# Editing a nanobody against dihydroneopterin aldolase

The target is 7,8-dihydroneopterin aldolase from Rhodobium, an enzyme of folate synthesis. The site is built largely from two stretches of chain, each with loop segments, and the binder is a 122-residue nanobody. Nobody has measured binding here: all structures and outcomes come from a prediction model.

Target sequence: MADRIVLKNIVVHAFHGVHAEEARLGQRFEFDVACVTDTRDAGTSDDYSRALCYESLFRTVEDVATGSRYHLLEALAETVAARILERFETVSAVDITVRKPQAPIAGMFDFVAVEIFRERQ

Starting binder: QVQLQESGGGLVQAGGSLRLSCAASGNTFGIFYMGWYRQAPGKERELVAGIYLLGDAGYADSVKGRFTISRDNAKNTVYLQMNSLKPEDTAVYYCAVSALVPGHPYESEEYWGQGTQVTVSS

In silico complex, binder last:
């Protein structure tokens, strides 16, 4: 398996969804991000300037999640993936999970999620 | 096909507390959202607080920290605990629920209670 930088369970309050209540009240959304990137140079040099910045990665996800409203988790996931690949040249691929624990389904469950994998073209 | 029965309104002095209740009956299976709204004379109806089926809740800025919404899913009942009441909280308070439309996965129907008067005297 290739080297990865991982952020697990980024929590954002946002207004995604098709129902009017979701647009008014918002809800919790959760993101997992795994970026495929070579970590050898940063790791062998102990030089932070050669590493993928975790803070920048976190802010990128947060900015996408709060910057616009999407009806579909699929669209939100695609946008996050595209923005990460655009901003971080050293990332060759990204795994994105978006979880929606309060999805409007008449039943009991932990969450609904979309999981995608996208490679740099 | 959802009926809502509200209770708990009344007259209270500033700084006091009230607890509103709203019980839903009828075809309650698809209810995913319950909320409280209010309307003061000469003003538009506004959201006070809302809560999703699985417990996530939100509040209007004007009531945050003073009001708490909760629900009992076994009883199909939503509550609004109102503390530190101010004269500007005076309004008719309405219970509302939203239910999914069977066979129409992106549609919901809203049901409203008759309203209960809350009056906060200075």
């Amino acid at each position: 398996m290739a080297d990865r930088i991982v952020l697990k369970n980024i929590v954002v309050h946002a207004f995604h969804g098709v129902h009017a209540e979701e647009a008014r009240l918002g809800q919790r959304f959760e993101f997992d991000v795994a970026c495929v990137t070579d970590t050898r140079d940063a790791g062998t040099s102990d030089d932070y300037s050669r590493a993928l910045c975790y803070e920048s990665l976190f802010r990128t996800v947060e900015d996408v999640a709060t910057g616009s409203r999407y009806h579909l988790l699929e669209a939100l996931a695609e946008t996050v993936a595209a923005r990460i690949l655009e901003r971080f040249e050293t990332v060759s691929a990204v795994d994105i999970t978006v979880r929606k624990p309060q999805a409007p389904i008449a039943g009991m469950f932990d969450f609904v999620a979309v999981e995608i994998f996208r490679e740099r073209q | 096909q959802v009926q809502l029965q509200e209770s708990g309104g009344g007259l209270v002095q500033a700084g006091g507390s009230l607890r509103l209740s709203c019980a839903a009956s009828g075809n309650t299976f698809g209810i995913f959202y319950m909320g409280w709204y209010r309307q003061a004379p000469g003003k538009e109806r506004e959201l006070v607080a809302g809560i999703y089926l699985l417990g996530d809740a939100g509040y209007a800025d004007s009531v945050k920290g003073r009001f708490t919404i909760s629900r009992d899913n076994a009883k199909n009942t939503v509550y609004l605990q109102m503390n530190s009441l101010k004269p500007e909280d005076t309004a008719v308070y309405y219970c509302a629920v939203s239910a999914l439309v069977p066979g129409h996965p992106y549609e919901s129907e809203e049901y409203w209670g008759q309203g209960t008067q809350v009056t906060v005297s200075s």

Numbering runs sequentially along each chain and follows no antibody scheme. One stretch of the site spans the target's V18 to Q27, including a helical turn with E21 and R24. The other, around Q102 to F109, is mostly nonpolar loop. The binder meets them mainly with its three variable loops, CDR1, CDR2 and CDR3. Each mutant is made from, and compared with, the best design so far, called the reference.

1. After G to S at position 58, the binder is predicted to hold the target far more loosely than the reference does. This CDR2 glycine only grazes the target's L25, and with serine the model cannot place the binder reliably. There may be no room for a side chain, or the backbone may need glycine's flexibility.

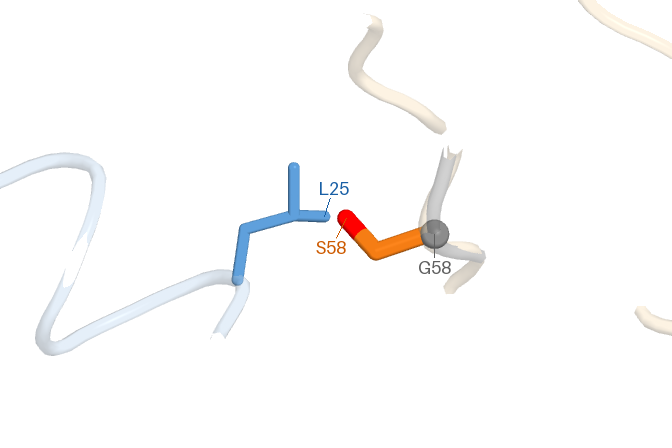
G to S at 58, laid onto the reference pose near the target's L25, with the old side chain gray, the new one orange and target residues blue. Throughout, dashed lines are the polar contacts of just the one model drawn; the text counts only contacts that most of the models share.

2. With F to W at position 32 and P to Y at position 105, predicted binding improves. In CDR1, F32 rests on the target's H19 and P104, and the broader tryptophan also covers E21 and E22. In CDR3, P105 brushes the target's H19, while Y105 finds no steady partner. Elsewhere, the binder's D56 gains a backbone hydrogen bond to Q102, though its F29 and S98 lose packing. Tryptophan is the likelier contributor, but neither edit is tested alone. Both enter the reference.

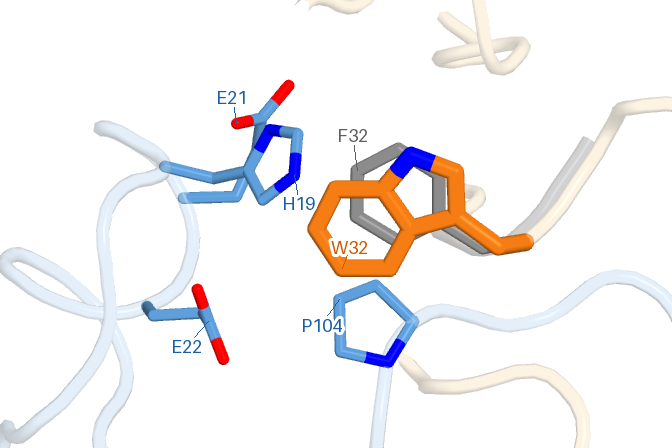
F to W at 32, with the target's H19, E21, E22 and P104.

3. Once L to E at position 53 is made, binding is expected to decrease. The CDR2 leucine lies against the target's A106 and G107. Glutamate stays on A106 and hydrogen-bonds to the G107 backbone, while the binder's L100 slips off I105. That bond probably cannot repay the cost of putting a charge on a nonpolar loop.

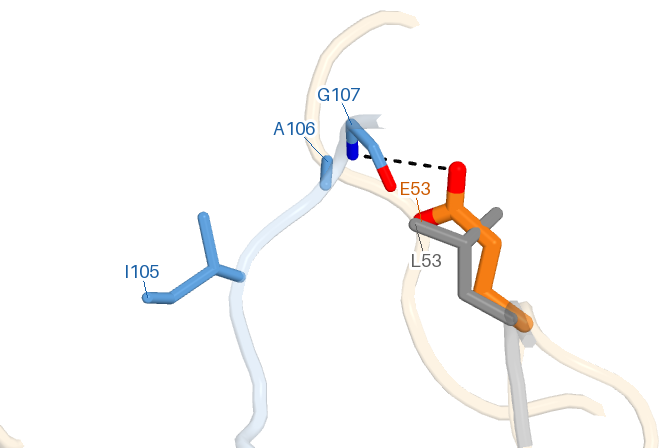
L to E at 53, with the target's I105, A106 and G107.

4. What Y to S at position 52 produces is much weaker predicted binding. This CDR2 tyrosine bridges both stretches of the site, lying against the target's L25, Q27 and Q102 and hydrogen-bonding to the G26 backbone. The serine mutant has no dependable pose. Serine keeps a hydroxyl, but presumably has neither the reach nor the surface to replace the ring.

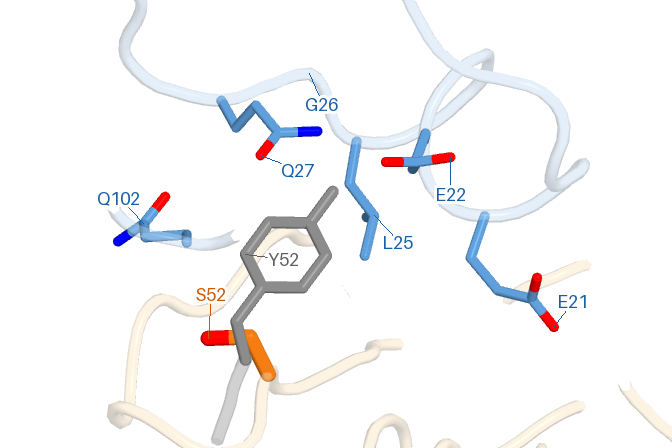
Y to S at 52, with the target's L25, G26, Q27 and Q102.

5. For G to D at position 30 with Y to F at position 52, the computed verdict is worse binding. Position 30, in CDR1, only skims the target's A106 either way. F52 keeps the ring's packing and adds the target's E21 and E22, but has no hydroxyl to offer G26. The missing bond is a plausible cause, though the aspartate may share the blame.

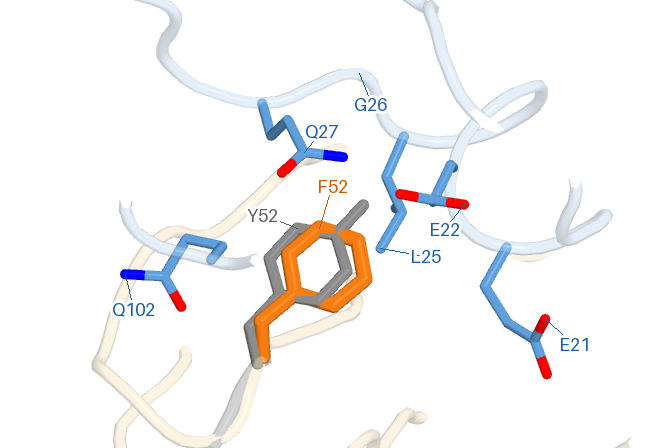
Y to F at 52, with the target's E21, E22, L25, G26, Q27 and Q102.

6. With Y to I at position 52 and S to K at position 108 in place, the binder is predicted to fall far short of the reference. No convincing complex emerges. The edits remove both the tyrosine's bridging ring and the CDR3 serine that hydrogen-bonds to the target's H19, so either could be responsible.

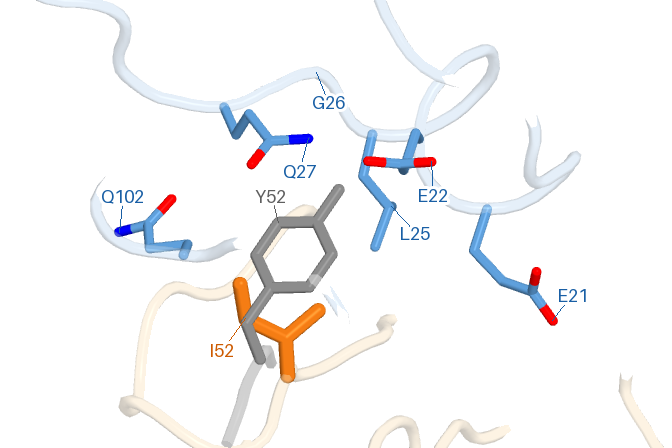
Y to I at 52, with the target's L25, G26, Q27 and Q102.

7. After G to V at position 50, the modelled grip on the target is far looser. G50, at the base of CDR2, sits just within reach of the target's L25, and with valine the pose becomes uncertain. A branched side chain may crowd the space that L25 occupies.

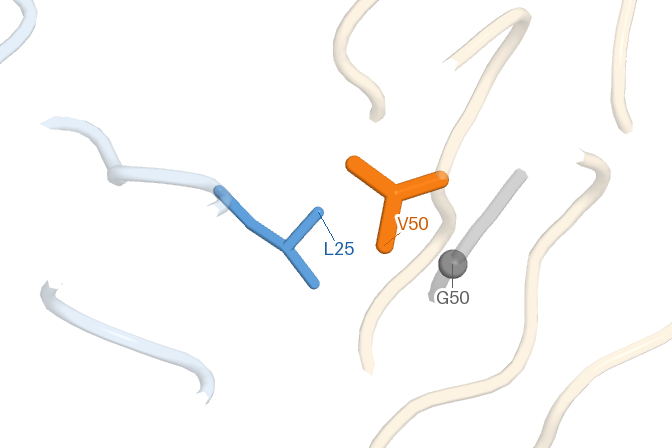
G to V at 50, beside the target's L25.

8. With L to Y at position 53, predicted binding improves greatly. Tyrosine covers the same target residues as leucine, A106 and G107, and the binder's L100 loses its contact with I105, so the contacts do not explain the gain. A flat ring may simply fit better over a loop with so little side chain. This mutant becomes the reference.

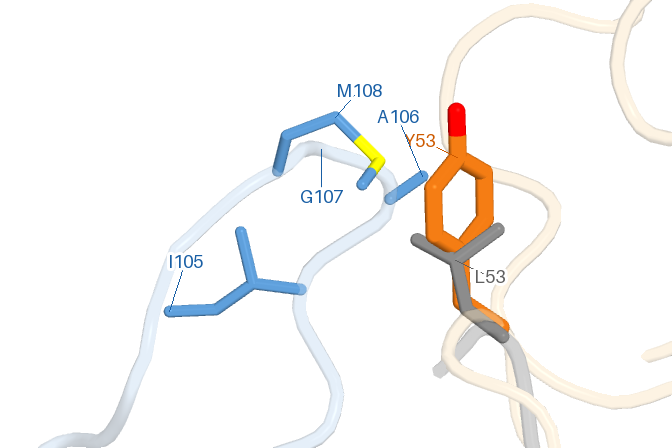
L to Y at 53, with the target's I105, A106, G107 and M108.

9. Once G to D at position 50 and S to Q at position 98 are made, binding is expected to drop sharply. The model settles on no reliable arrangement. Aspartate brings bulk and charge where glycine sat by the target's L25, and glutamine replaces a short CDR3 serine that hydrogen-bonds to the target's E21. Either could spoil the fit.

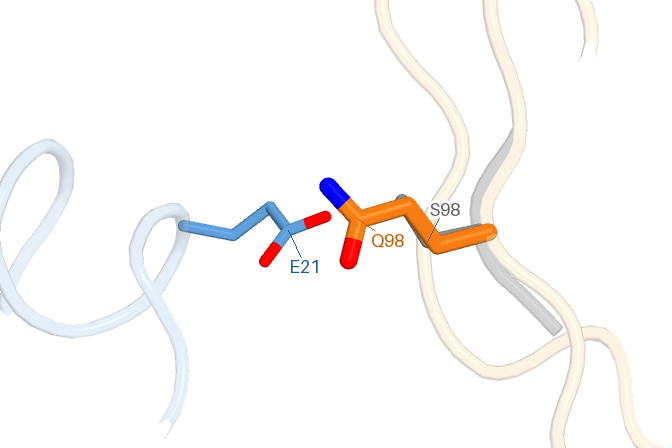
S to Q at 98, laid onto the reference pose beside the target's E21.

10. What L to R at position 100 produces is weaker predicted binding. By now this CDR3 leucine makes only glancing contact with the target's H19 and P104. Arginine hydrogen-bonds to the P104 backbone, but a long, charged chain may give up too much water and freedom of movement for that to pay.

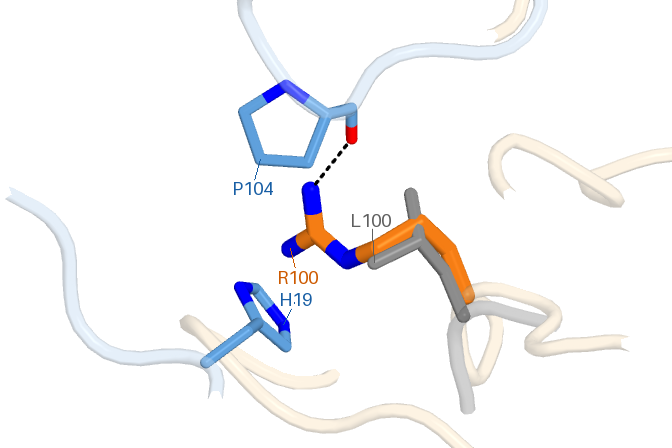
L to R at 100, with the target's H19 and P104.

11. For G to A at position 50 with Y to F at position 52, the computed verdict is worse binding. Alanine settles against the target's L25 and the pose survives, suggesting that a methyl group can fit. F52 keeps L25, Q27 and Q102 but loses its packing and hydrogen bond with the target's G26. This echoes mutant 5, although phenylalanine again comes with another edit.

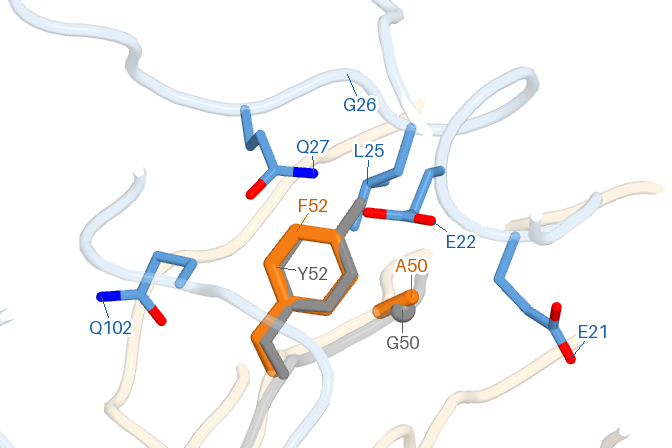
Y to F at 52 and G to A at 50, with the target's L25, G26, Q27 and Q102.

12. With D to N at position 56 and L to I at position 100 in place, the binder is predicted to outbind the reference. In CDR2, asparagine keeps aspartate's contacts with the target's Q102, packs against Q27 and hydrogen-bonds to the G26 backbone, perhaps because an amide can donate where a carboxylate cannot. I100 sits more fully on the target's P104. The binder's Y52, L54 and Y105 also gain hydrogen bonds, to E21, Q102 and H19 respectively. The credit cannot be divided, and both edits enter the reference.

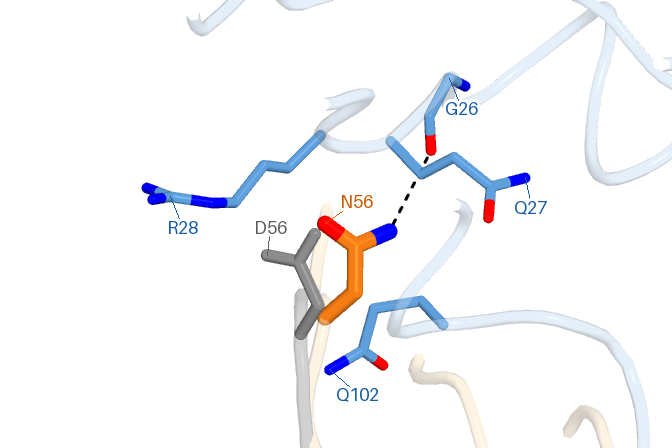
D to N at 56, with the target's G26, Q27, R28 and Q102.

13. After Y to F at position 53 and L to Y at position 54, the predicted hold is far looser. F53 stays on the target's A106 and G107. In CDR2, L54 lies against the target's M108 and F109, with its backbone bonded to Q102. Y54 keeps the packing but trades that bond for ones to the G107 and F109 backbone. The binder's Y52 leaves Q102 and its N56 leaves G26 and Q27, suggesting that CDR2 has shifted.

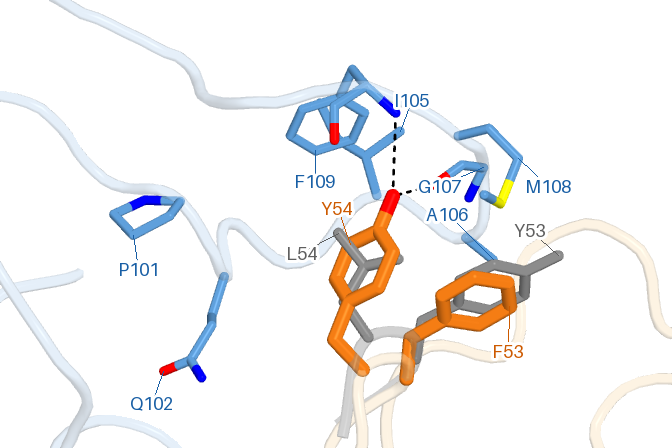
L to Y at 54 and Y to F at 53, with the target's Q102, A106, G107, M108 and F109.

14. With Y to F at position 53 and L to I at position 54, predicted binding weakens greatly. F53 extends to the target's M108. I54 touches the target's Q102 and F109 but gives up M108 and the backbone bond to Q102. Leucine's shape may matter, but this mutant and the previous one also both lack the Y53 hydroxyl.

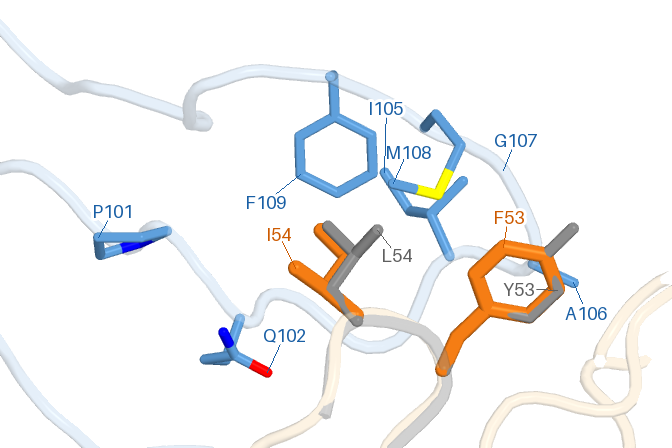
L to I at 54 and Y to F at 53, with the target's Q102, A106, G107, M108 and F109.

15. Once Y to D at position 33 and I to T at position 100 are made, binding is expected to fall steeply. No trustworthy pose remains. Y33, in CDR1, lies against the target's E21, which would probably repel an aspartate. Threonine also offers less nonpolar surface to the target's P104, so the loss may have two sources.

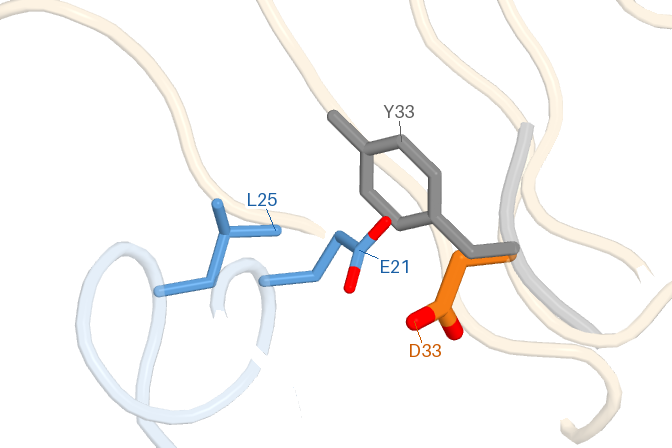
Y to D at 33, laid onto the reference pose near the target's E21 and L25.

16. What Y to H at position 52 and N to T at position 56 produce is much weaker predicted binding. The model loses confidence in where the binder sits. Both original residues hydrogen-bond to the target's G26 backbone and rest against Q27 and Q102. Their shorter replacements may be unable to span that surface.

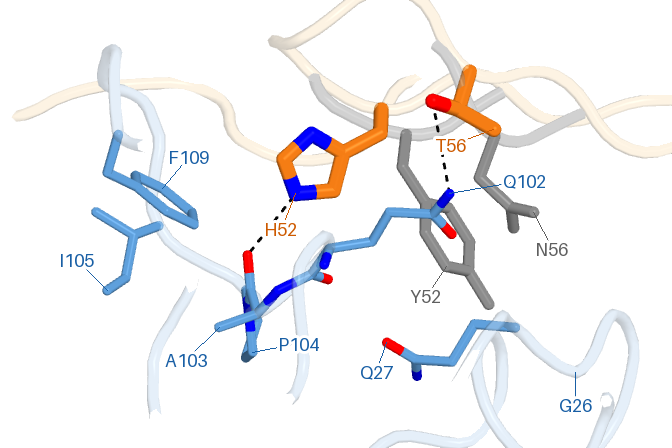
Y to H at 52 and N to T at 56, with the target's G26, Q27 and Q102.

17. For W to F at position 32 with L to K at position 54, the computed verdict is far worse binding. F32 no longer reaches the target's E22. K54 stays on the target's M108 and F109 and hydrogen-bonds to the backbone of P101, F109 and D110, but the bond to Q102 goes. The binder's Y52 and N56 both leave Q27, and N56 lets go of G26. The new bonds seem a poor exchange, though the smaller ring may also contribute.

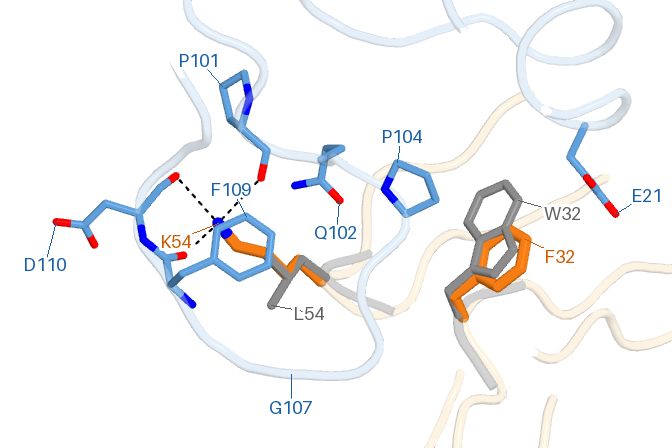
L to K at 54 and W to F at 32, with the target's E21, P101, Q102, P104, F109 and D110.

18. With W to F at position 32 and N to D at position 56 in place, the binder is predicted to underperform the reference. Both edits restore starting residues. F32 loses the target's E21 and E22, D56 loses G26 and Q27, and the binder's L54 drops its bond to Q102. This supports W32 and N56 as a pair without separating them.

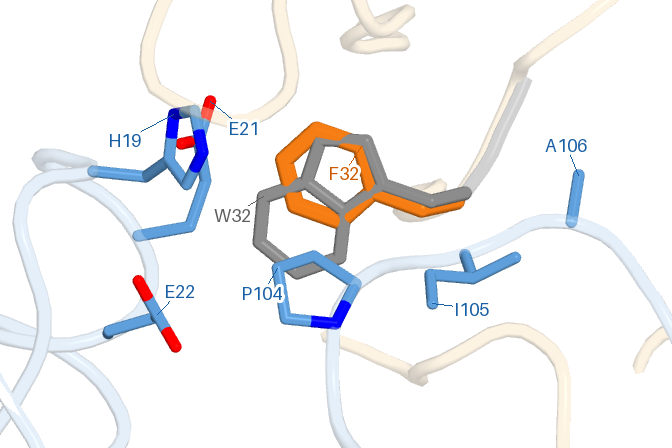
W to F at 32, with the target's H19, E21, E22 and P104.

The best design overall is mutant 12, which carries W32, Y53, N56, I100 and Y105. It is predicted to bind far better than the starting nanobody, with a confidently modelled interface.

Final binder: QVQLQESGGGLVQAGGSLRLSCAASGNTFGIWYMGWYRQAPGKERELVAGIYYLGNAGYADSVKGRFTISRDNAKNTVYLQMNSLKPEDTAVYYCAVSAIVPGHYYESEEYWGQGTQVTVSS

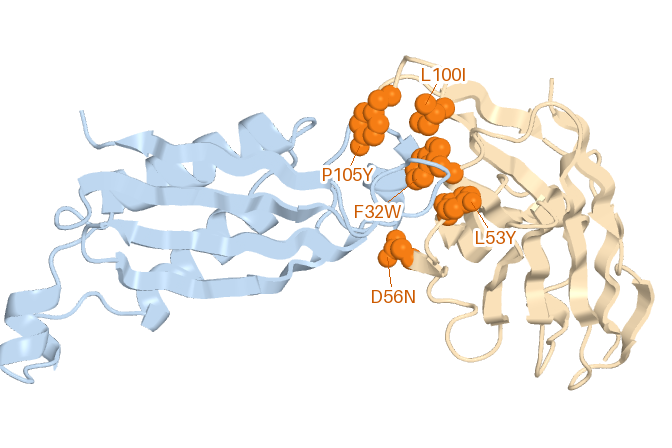
The final complex, with the target pale blue, the binder pale orange and side chains that differ from the start as orange spheres.

For this target, the predictions favor a binder anchored by CDR2. Tyrosine at 52 spans the target's L25, Q27 and Q102 while bonding to the backbone of E21 and G26. Tyrosine at 53, over the target's A106 and G107, is the only gain traced to a single edit. Leucine at 54 covers M108 and F109, and asparagine at 56 gives G26 a hydrogen-bond donor.

Around that core, the favored design has a broad aromatic at 32 over the target's H19, E21, E22 and P104, tyrosine at 33 against E21, and a nonpolar residue at 100 on P104. Its Y105 ends up against P104 and I105, and serines at 98 and 108 bond to E21 and H19. Evidence for these choices comes mostly from paired edits.

The predictions argue against replacing the binder's glycines at 50 and 58 near the target's L25, shrinking Y52 or removing its hydroxyl, and putting charges at 53, 54 or 100. Each charged residue tried at those three positions finds new hydrogen bonds to the target's backbone, yet each of those mutants is predicted to bind more weakly.